The starting design is a helical minibinder of 69 residues, set against the CRISPR system Cms protein Csm2 from Candidatus Aminicenantes bacterium.

Target sequence: MNYPKNFSSQSARPTPNNDNKVNEARIKKVLDGDAAEMNKYANELAEYYLPGKENEKLSTSQIRNFLDEIQKMKEFSANKLQLLRPKLAYAAGRHKGRVRDFRDLIEKLIEKTNKDNFDHFKNFVEAIVAYHRFHGGK

Starting binder: MNPDAEAVVEAFFGLSEKDQEQVMYALDAYERAAEEGKTNRRRVLVLLKRIYNARVKDIVRRMIRLLES

This is the structural model for those sequences.
């Protein structure tokens, strides 16, 4: 179990990163309820997260556990959303590449999620999981 | 926005890796008990008393309060 050693105070806060497929304009469209963009973006992200070495790729277990945390939230809760950030960072540890990019994506989504667009946030994460499963063959 | 929750999360990220691990271990233990309906004031106090680092204890207490609000 190496998760705690992968954290440093320098990396505690996510940074904007155009190289990691985090696209704020597309995120805005998804959170505003653009279903076509939601599916297109989720598909591209899911395909991006699949390849790589074991310490760089997003595992089915990691993405499923995170989805489970979100699905437990029947309604919007700012407190519970903020507390997902430590959970995600702890689970991701010091993994590089796709895992860090997934963390950066979710950090940005949480930042922009409120009671009015919470259902769109949930739908987007679910779509990513669905496409990830489709592309990864289970 | 939720400034109290954001402040606790920022404080968490300011901890060492070792102290962050202690926070997450305690939070997981609390949440497992809460999902089973087994939390109460006494169990929270027992959990907190086992945390010797004052900053870790404070952050765990604040996280639990946020989860219960």
């Amino acid at each position: 179990m190496n998760y705690p050693k992968n954290f440093s105070s320098q990396s505690a806060r996510p940074t904007p990163n155009n190289d990691n497929k985090v696209n704020e304009a597309r995120i805005k469209k998804v959170l505003d309820g653009d279903a076509a963009e939601m599916n297109k973006y989720a598909n591209e992200l899911a395909e991006y997260y699949l390849p790589g070495k074991e310490n760089e790729k997003l595992s089915t277990s990691q993405i499923r556990n995170f989805l489970d945390e979100i699905q437990k939230m029947k309604e919007f809760s700012a407190n519970k959303l903020q507390l997902l950030r430590p959970k995600l960072a702890y689970a991701a540890g010091r993994h590089k590449g796709r895992v860090r990019d997934f963390r950066d994506l979710i950090e940005k989504l949480i930042e922009k999620t409120n009671k009015d667009n919470f259902d769109h946030f949930k739908n987007f994460v679910e779509a990513i999981v669905a496409y990830h499963r489709f592309h990864g063959g289970k | 926005m939720n400034p109290d929750a954001e402040a606790v999360v920022e404080a968490f990220f300011g901890l060492s890796e070792k102290d962050q691990e202690q926070v997450m271990y305690a939070l997981d233990a609390y949440e497992r008990a809460a999902e089973e309906g087994k939390t109460n004031r006494r169990r929270v106090l027992v959990l907190l008393k086992r945390i010797y680092n004052a900053r870790v204890k404070d952050i765990v207490r604040r996280m639990i309060r946020l989860l219960e609000s």

Every structure here, like every gain or loss in binding, is a computational estimate and not a measurement. Residues belong to the binder unless marked as the target's.

Helix 1 lies along target Gln82, Arg85, Pro86 and Ala89. Helix 2 meets target Tyr90 and offers glutamates to target Lys72, Lys87 and Arg94, while helix 4 covers target Asn79 and Leu83. Each step alters the reference, meaning the best design so far.

Step 1 puts tryptophan in place of Phe12, valine in place of Met24 and glutamine in place of Ser69. Phe12 touches target Pro86, Met24 spans target Pro86, Lys87 and Tyr90, and Ser69 hydrogen-bonds to target Asn79. Versus the reference, the variant is predicted to bind better, and it becomes the new reference.

The binder shifts, and Trp12 covers target Pro86, Ala89 and Tyr90. Val24 keeps only target Tyr90, which gains hydrogen bonds with the binder's Glu21 and Tyr25. Leu27 reaches target Lys87, and Gln69 preserves the bond to target Asn79. A broader ring paired with a shorter side chain may seat the helices better, though neither is tested alone.

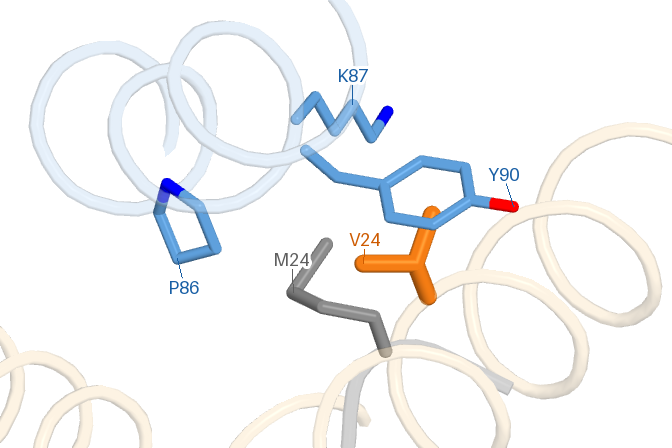
Valine (orange) in place of Met24 (gray), with target Pro86, Lys87 and Tyr90 (blue). The close-ups each come from a single predicted structure, whose polar contacts are dashed; some don't hold up in repeat predictions, and the text doesn't count them.

Step 2 puts isoleucine in place of Leu15 and leucine in place of both Glu17 and Glu21. Only Glu21 has a steady partner, target Tyr90. As modeled, the combination appears to impair binding severely. No reliable pose emerges, but leucine's inability to hydrogen-bond with the tyrosine hydroxyl is a plausible cause.

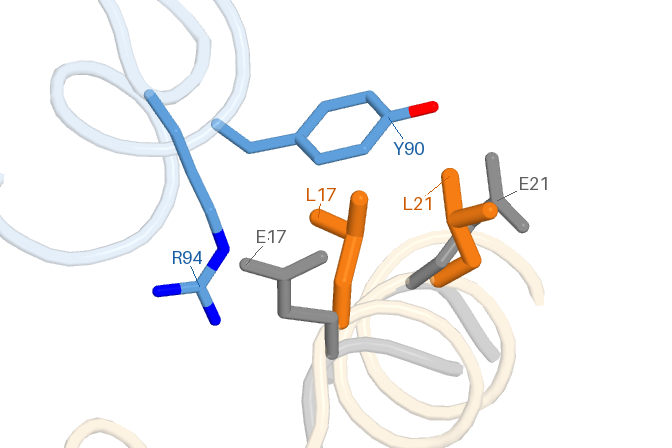
Leucines in place of Glu21 and Glu17, with target Tyr90 and Arg94.

Step 3 puts tyrosine in place of both Trp12 and Val24, which share target Tyr90, and histidine in place of Gln69, the partner of target Asn79. In the prediction, these substitutions seem strongly unfavorable to binding. Tyr12 retains only target Pro86 and His69 loses the hydrogen bond, although Tyr24 adds target Lys87. The smaller ring at position 12 probably cannot match tryptophan's coverage.

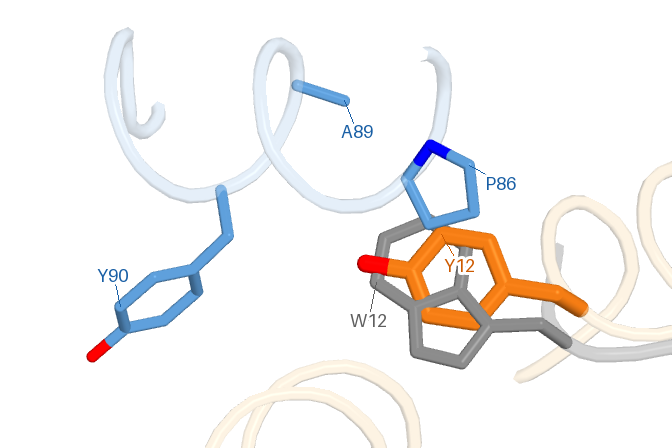
Tyrosine in place of Trp12, with target Pro86, Ala89 and Tyr90.

Step 4 puts threonine in place of Asn2, serine in place of Phe13, phenylalanine in place of Gln20 and valine in place of Met63. Asn2 bonds to target Asn79, Phe13 touches target Tyr3 and Ala89, and Met63 meets target Leu83. For predicted binding, the set is highly detrimental. The binder moves and Phe20 finds target Pro86 and Tyr90, but Ser13 holds nothing and Glu10 loses its salt bridge to target Arg85. Loosening helix 1 likely outweighs the new packing.

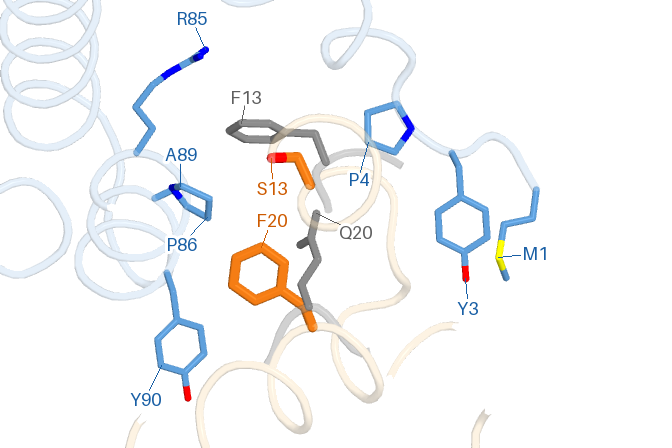
Serine in place of Phe13 and phenylalanine in place of Gln20, with target Arg85, Pro86, Ala89 and Tyr90.

Step 5 puts arginine in place of both Val8 and Glu17, phenylalanine in place of Glu10 and leucine in place of Met63. Glu10 engages target Met1 and Arg85, while Met63 contacts target Leu83, which Val8 only grazes. Afterward, the binder is expected to hold on far more loosely than the reference does. Its placement is uncertain; removing the charge partner of target Arg85 may contribute.

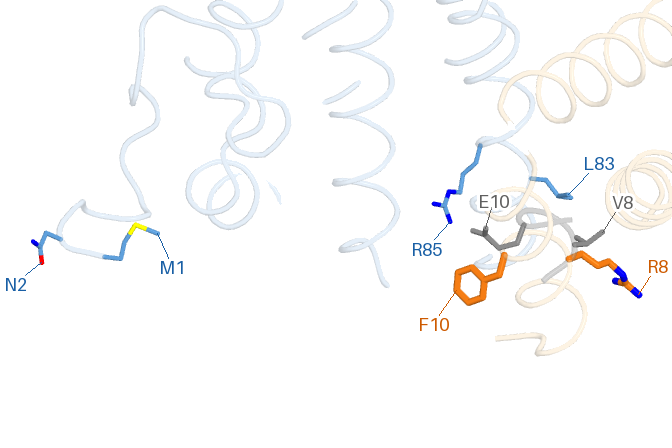
Phenylalanine in place of Glu10 and arginine in place of Val8, with target Leu83 and Arg85.

Step 6 puts asparagine in place of Ala5, arginine in place of Glu10 and leucine in place of Phe13. Ala5 nestles against target Asn79 and Gln82, and the other two reach target Arg85 and Ala89, respectively. Versus the reference, computed binding is far worse. There is no dependable pose to inspect, but Arg10 could repel the arginine that glutamate attracts.

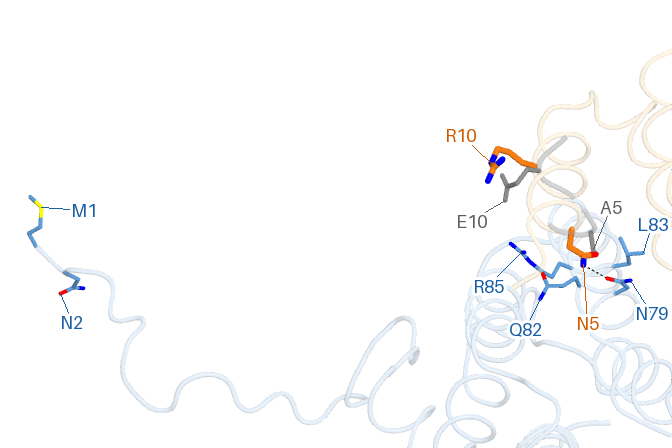
Asparagine in place of Ala5 and arginine in place of Glu10, with target Asn79, Gln82 and Arg85.

Step 7 puts leucine in place of Phe13, tyrosine in place of Glu17 and phenylalanine in place of Gln20. Only Phe13 has lasting contacts, with target Tyr3 and Ala89. The modeled change appears to weaken binding greatly. The pose is unresolved, and either losing the ring at position 13 or adding rings on helix 2 could be responsible.

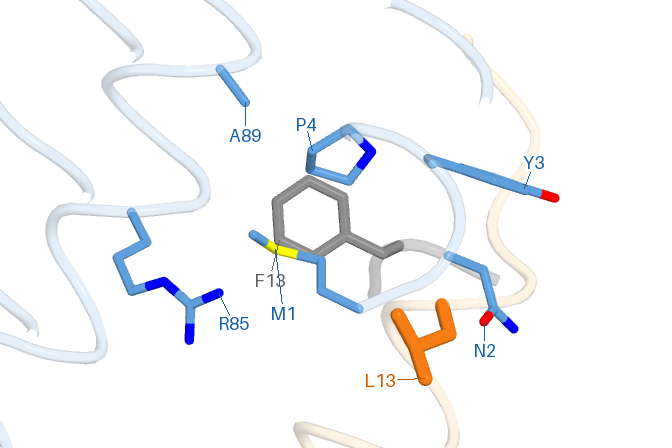
Leucine in place of Phe13, overlaid on the earlier pose, with target Tyr3 and Ala89.

Step 8 puts isoleucine in place of Val8, serine in place of Asp28, arginine in place of Glu31 and tyrosine in place of Glu35. The first two merely brush the target. Glu31 pairs with target Lys87, close to the like-charged target Glu69, and Glu35 pairs with target Lys72. Placed in the reference, the set seems very unfavorable to predicted binding.

Arg31 now bridges to target Glu69, but both lysine bridges vanish, as do Tyr25's hydrogen bond and Leu27's packing. Relieving the repulsion apparently cannot repay these losses.

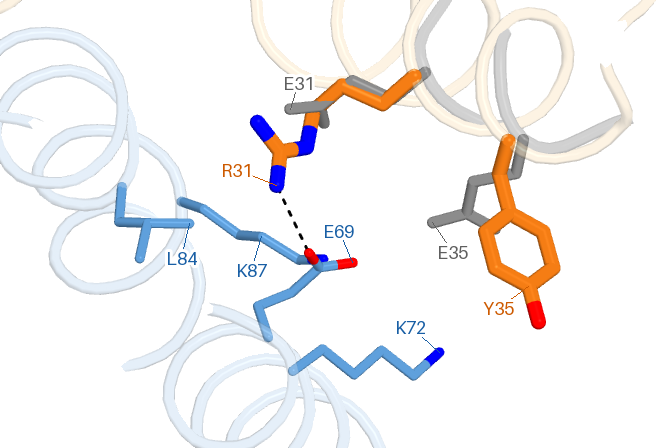
Arginine in place of Glu31 and tyrosine in place of Glu35, with target Glu69, Lys72 and Lys87.

Step 9 puts arginine in place of Glu6, phenylalanine in place of Trp12 and isoleucine in place of Val24. Glu6 rests on target Gln82, and the others both touch target Tyr90. For modeled binding, this is strongly detrimental. Ile24 adds target Pro86 and Lys87, but Arg6 disengages, Phe12 keeps only target Pro86, and Glu10's salt bridge and Tyr25's hydrogen bond disappear. Partly reversing the size changes of step 1 may undo their fit.

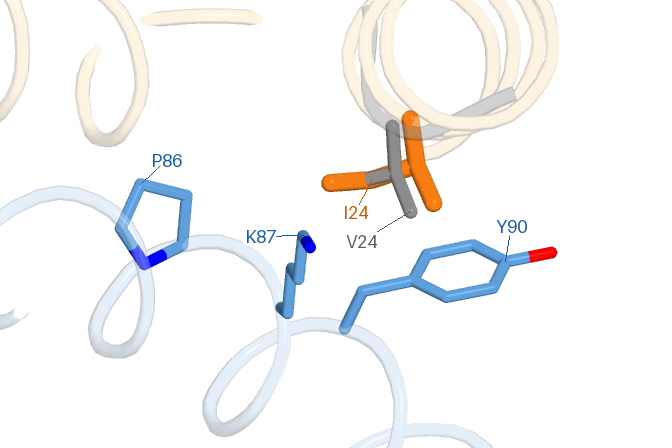
Isoleucine in place of Val24, with target Pro86, Lys87 and Tyr90.

Step 10 puts tyrosine in place of Phe13, alanine in place of Leu15 and phenylalanine in place of Leu27. Phe13 meets target Tyr3 and Ala89, Leu27 meets target Lys87, and Leu15 has no steady target partner. Afterward, the predicted hold is much looser than the reference's. Yet Tyr13 hydrogen-bonds to target Glu107 and Phe27 adds target Leu83, so the contacts do not explain the loss.

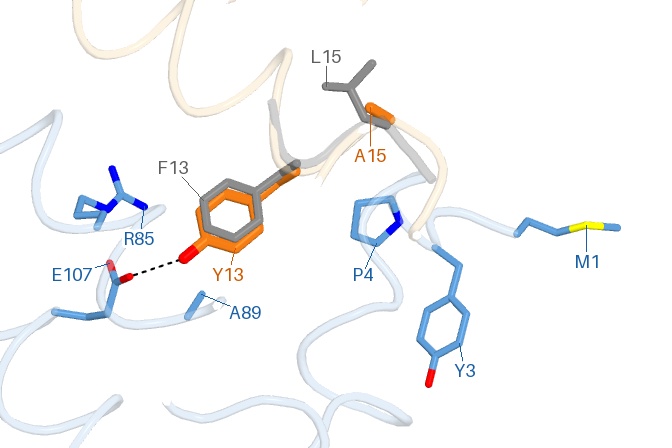
Tyrosine in place of Phe13 and alanine in place of Leu15, with target Ala89 and Glu107.

Step 11 puts threonine in place of Asn2, tyrosine in place of Val8 and tryptophan in place of Phe13. The old residues respectively bond to target Asn79, graze target Leu83 and touch target Tyr3 and Ala89. Versus the reference, the variant is predicted to bind far worse. No trustworthy arrangement is found; the bulkier rings may crowd helix 1.

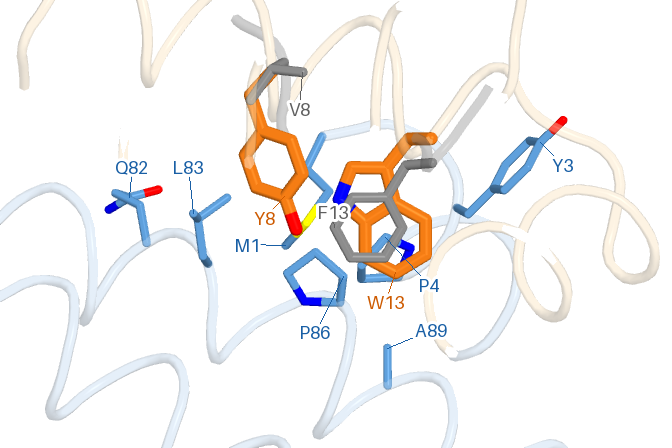
Tryptophan in place of Phe13 and tyrosine in place of Val8, overlaid on the earlier pose, with target Leu83 and Ala89.

Step 12 puts serine in place of Met1, lysine in place of Glu6, tyrosine in place of Phe13 and proline in place of Glu17. Glu6 leans on target Gln82 and Phe13 on target Tyr3 and Ala89; the others lack steady contacts. As modeled, the combination appears to enhance binding, and all four substitutions enter the reference.

Tyr13 keeps target Ala89, hydrogen-bonds to target Glu107 and lies against the target's loop at Ala12, Arg13 and Pro14. Lys6 retains target Gln82, Asn2 gains target Ala78, and Ser1 and Pro17 only skim the surface. Tyrosine plausibly suits a site offering both packing and a carboxylate. However, the same hydrogen bond forms in step 10, so the accompanying substitutions evidently matter.

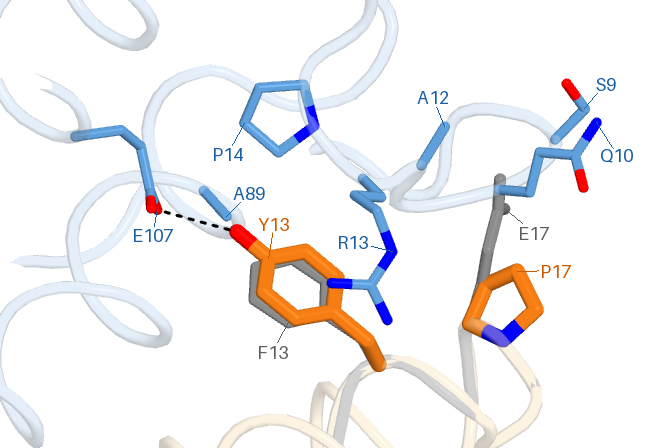
Tyrosine in place of Phe13 and proline in place of Glu17, the old binder overlaid on the new pose, with target Ala12, Arg13, Pro14 and Glu107.

Step 13 puts arginine in place of Val9, isoleucine in place of Glu21 and glutamine in place of Leu67. Val9 sits among target Gln82, Arg85 and Pro86, Glu21 bonds to target Tyr90, and Leu67 covers target Lys80 and Leu83. In the calculation, the set seems highly unfavorable to binding. The pose is unreliable, but a long cation probably fits poorly in valine's niche beside target Arg85.

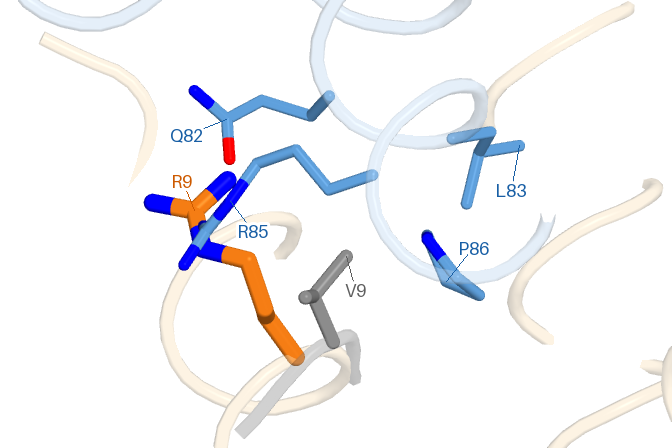
Arginine in place of Val9, overlaid on the earlier pose, with target Gln82, Arg85 and Pro86.

Step 14 puts leucine in place of Glu10, phenylalanine in place of Tyr25, arginine in place of Leu66 and lysine in place of Leu67. Glu10 bridges target Arg13 and Arg85, Tyr25 bonds to target Tyr90, and the leucines cover target Asn79, Lys80 and Leu83. For predicted binding, this is severely detrimental. No clear placement results, perhaps because polar partners disappear while positive charges approach an already basic surface.

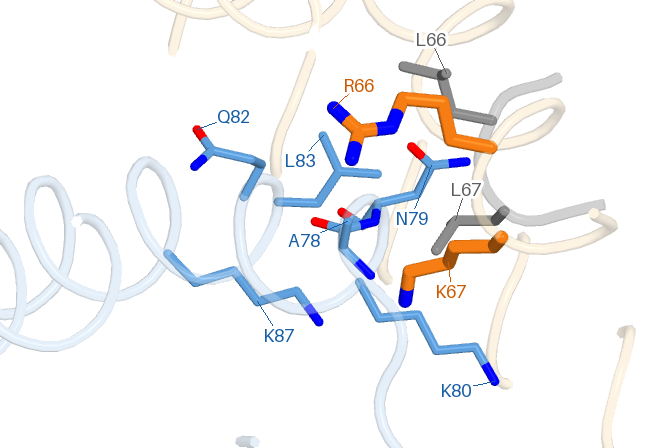
Lysine in place of Leu67 and arginine in place of Leu66, overlaid on the earlier pose, with target Asn79, Lys80 and Leu83.

Step 15 puts tyrosine in place of Lys6, histidine in place of Gln20, glutamate in place of Asp28 and glutamine in place of Leu66. Only Lys6 and Leu66 have steady partners, target Gln82 and Asn79. Afterward, the binder is expected to hold far more loosely than the reference does. With the pose undetermined, contacts offer no explanation.

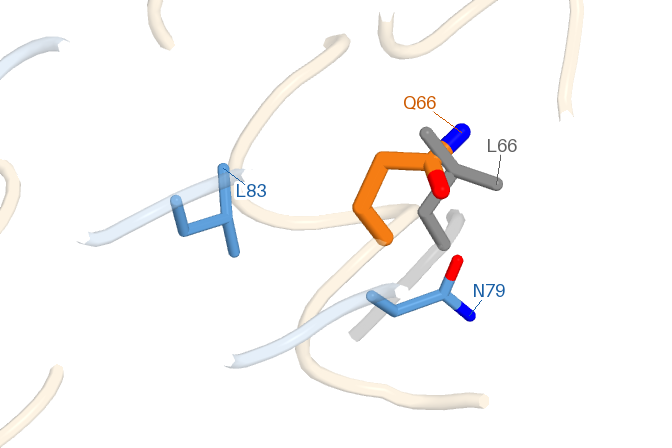
Glutamine in place of Leu66, with target Asn79 and Leu83.

Step 16 puts tyrosine in place of Lys6, isoleucine in place of Trp12 and histidine in place of Gln20. Lys6 touches target Gln82, and Trp12 spans target Pro86, Ala89 and Tyr90. Versus the reference, computed binding is far worse, with no credible pose. Losing the broad ring could matter, though the two substitutions shared with step 15 are also suspects.

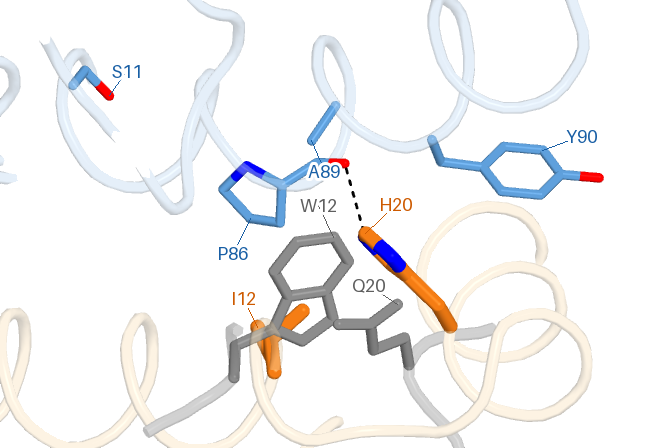
Isoleucine in place of Trp12 and histidine in place of Gln20, with target Pro86, Ala89 and Tyr90.

The best design overall carries the substitutions of steps 1 and 12. It is predicted to bind better than the start, with a confidently modeled interface.

Final binder: SNPDAKAVVEAWYGLSPKDQEQVVYALDAYERAAEEGKTNRRRVLVLLKRIYNARVKDIVRRMIRLLEQ

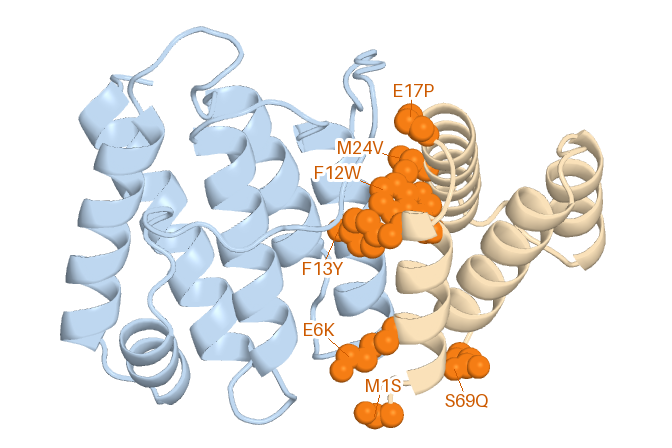
The final complex, target pale blue and binder pale orange, with side chains that differ from the start as orange spheres.

Because substitutions always come in groups here, preferences at single positions are inferences. On helix 1, the predictions favor compact Ala5 and Val9, acidic Glu10 between target Arg13 and Arg85, broad Trp12 across target Pro86, Ala89 and Tyr90, and, in suitable company, Tyr13 reaching target Glu107. On helix 2, they favor small Val24 with hydrogen-bonding Glu21 and Tyr25 around target Tyr90, and acidic Glu31 and Glu35 facing target Lys87 and Lys72. Nonpolar Met63, Leu66 and Leu67 cover the patch around target Asn79 and Leu83.

The predictions disfavor combinations that remove those acids, bring positive charge against the target's basic residues, or shrink the rings at positions 12 and 13. They also give little reason to trade an established salt bridge or hydrogen bond for extra packing elsewhere.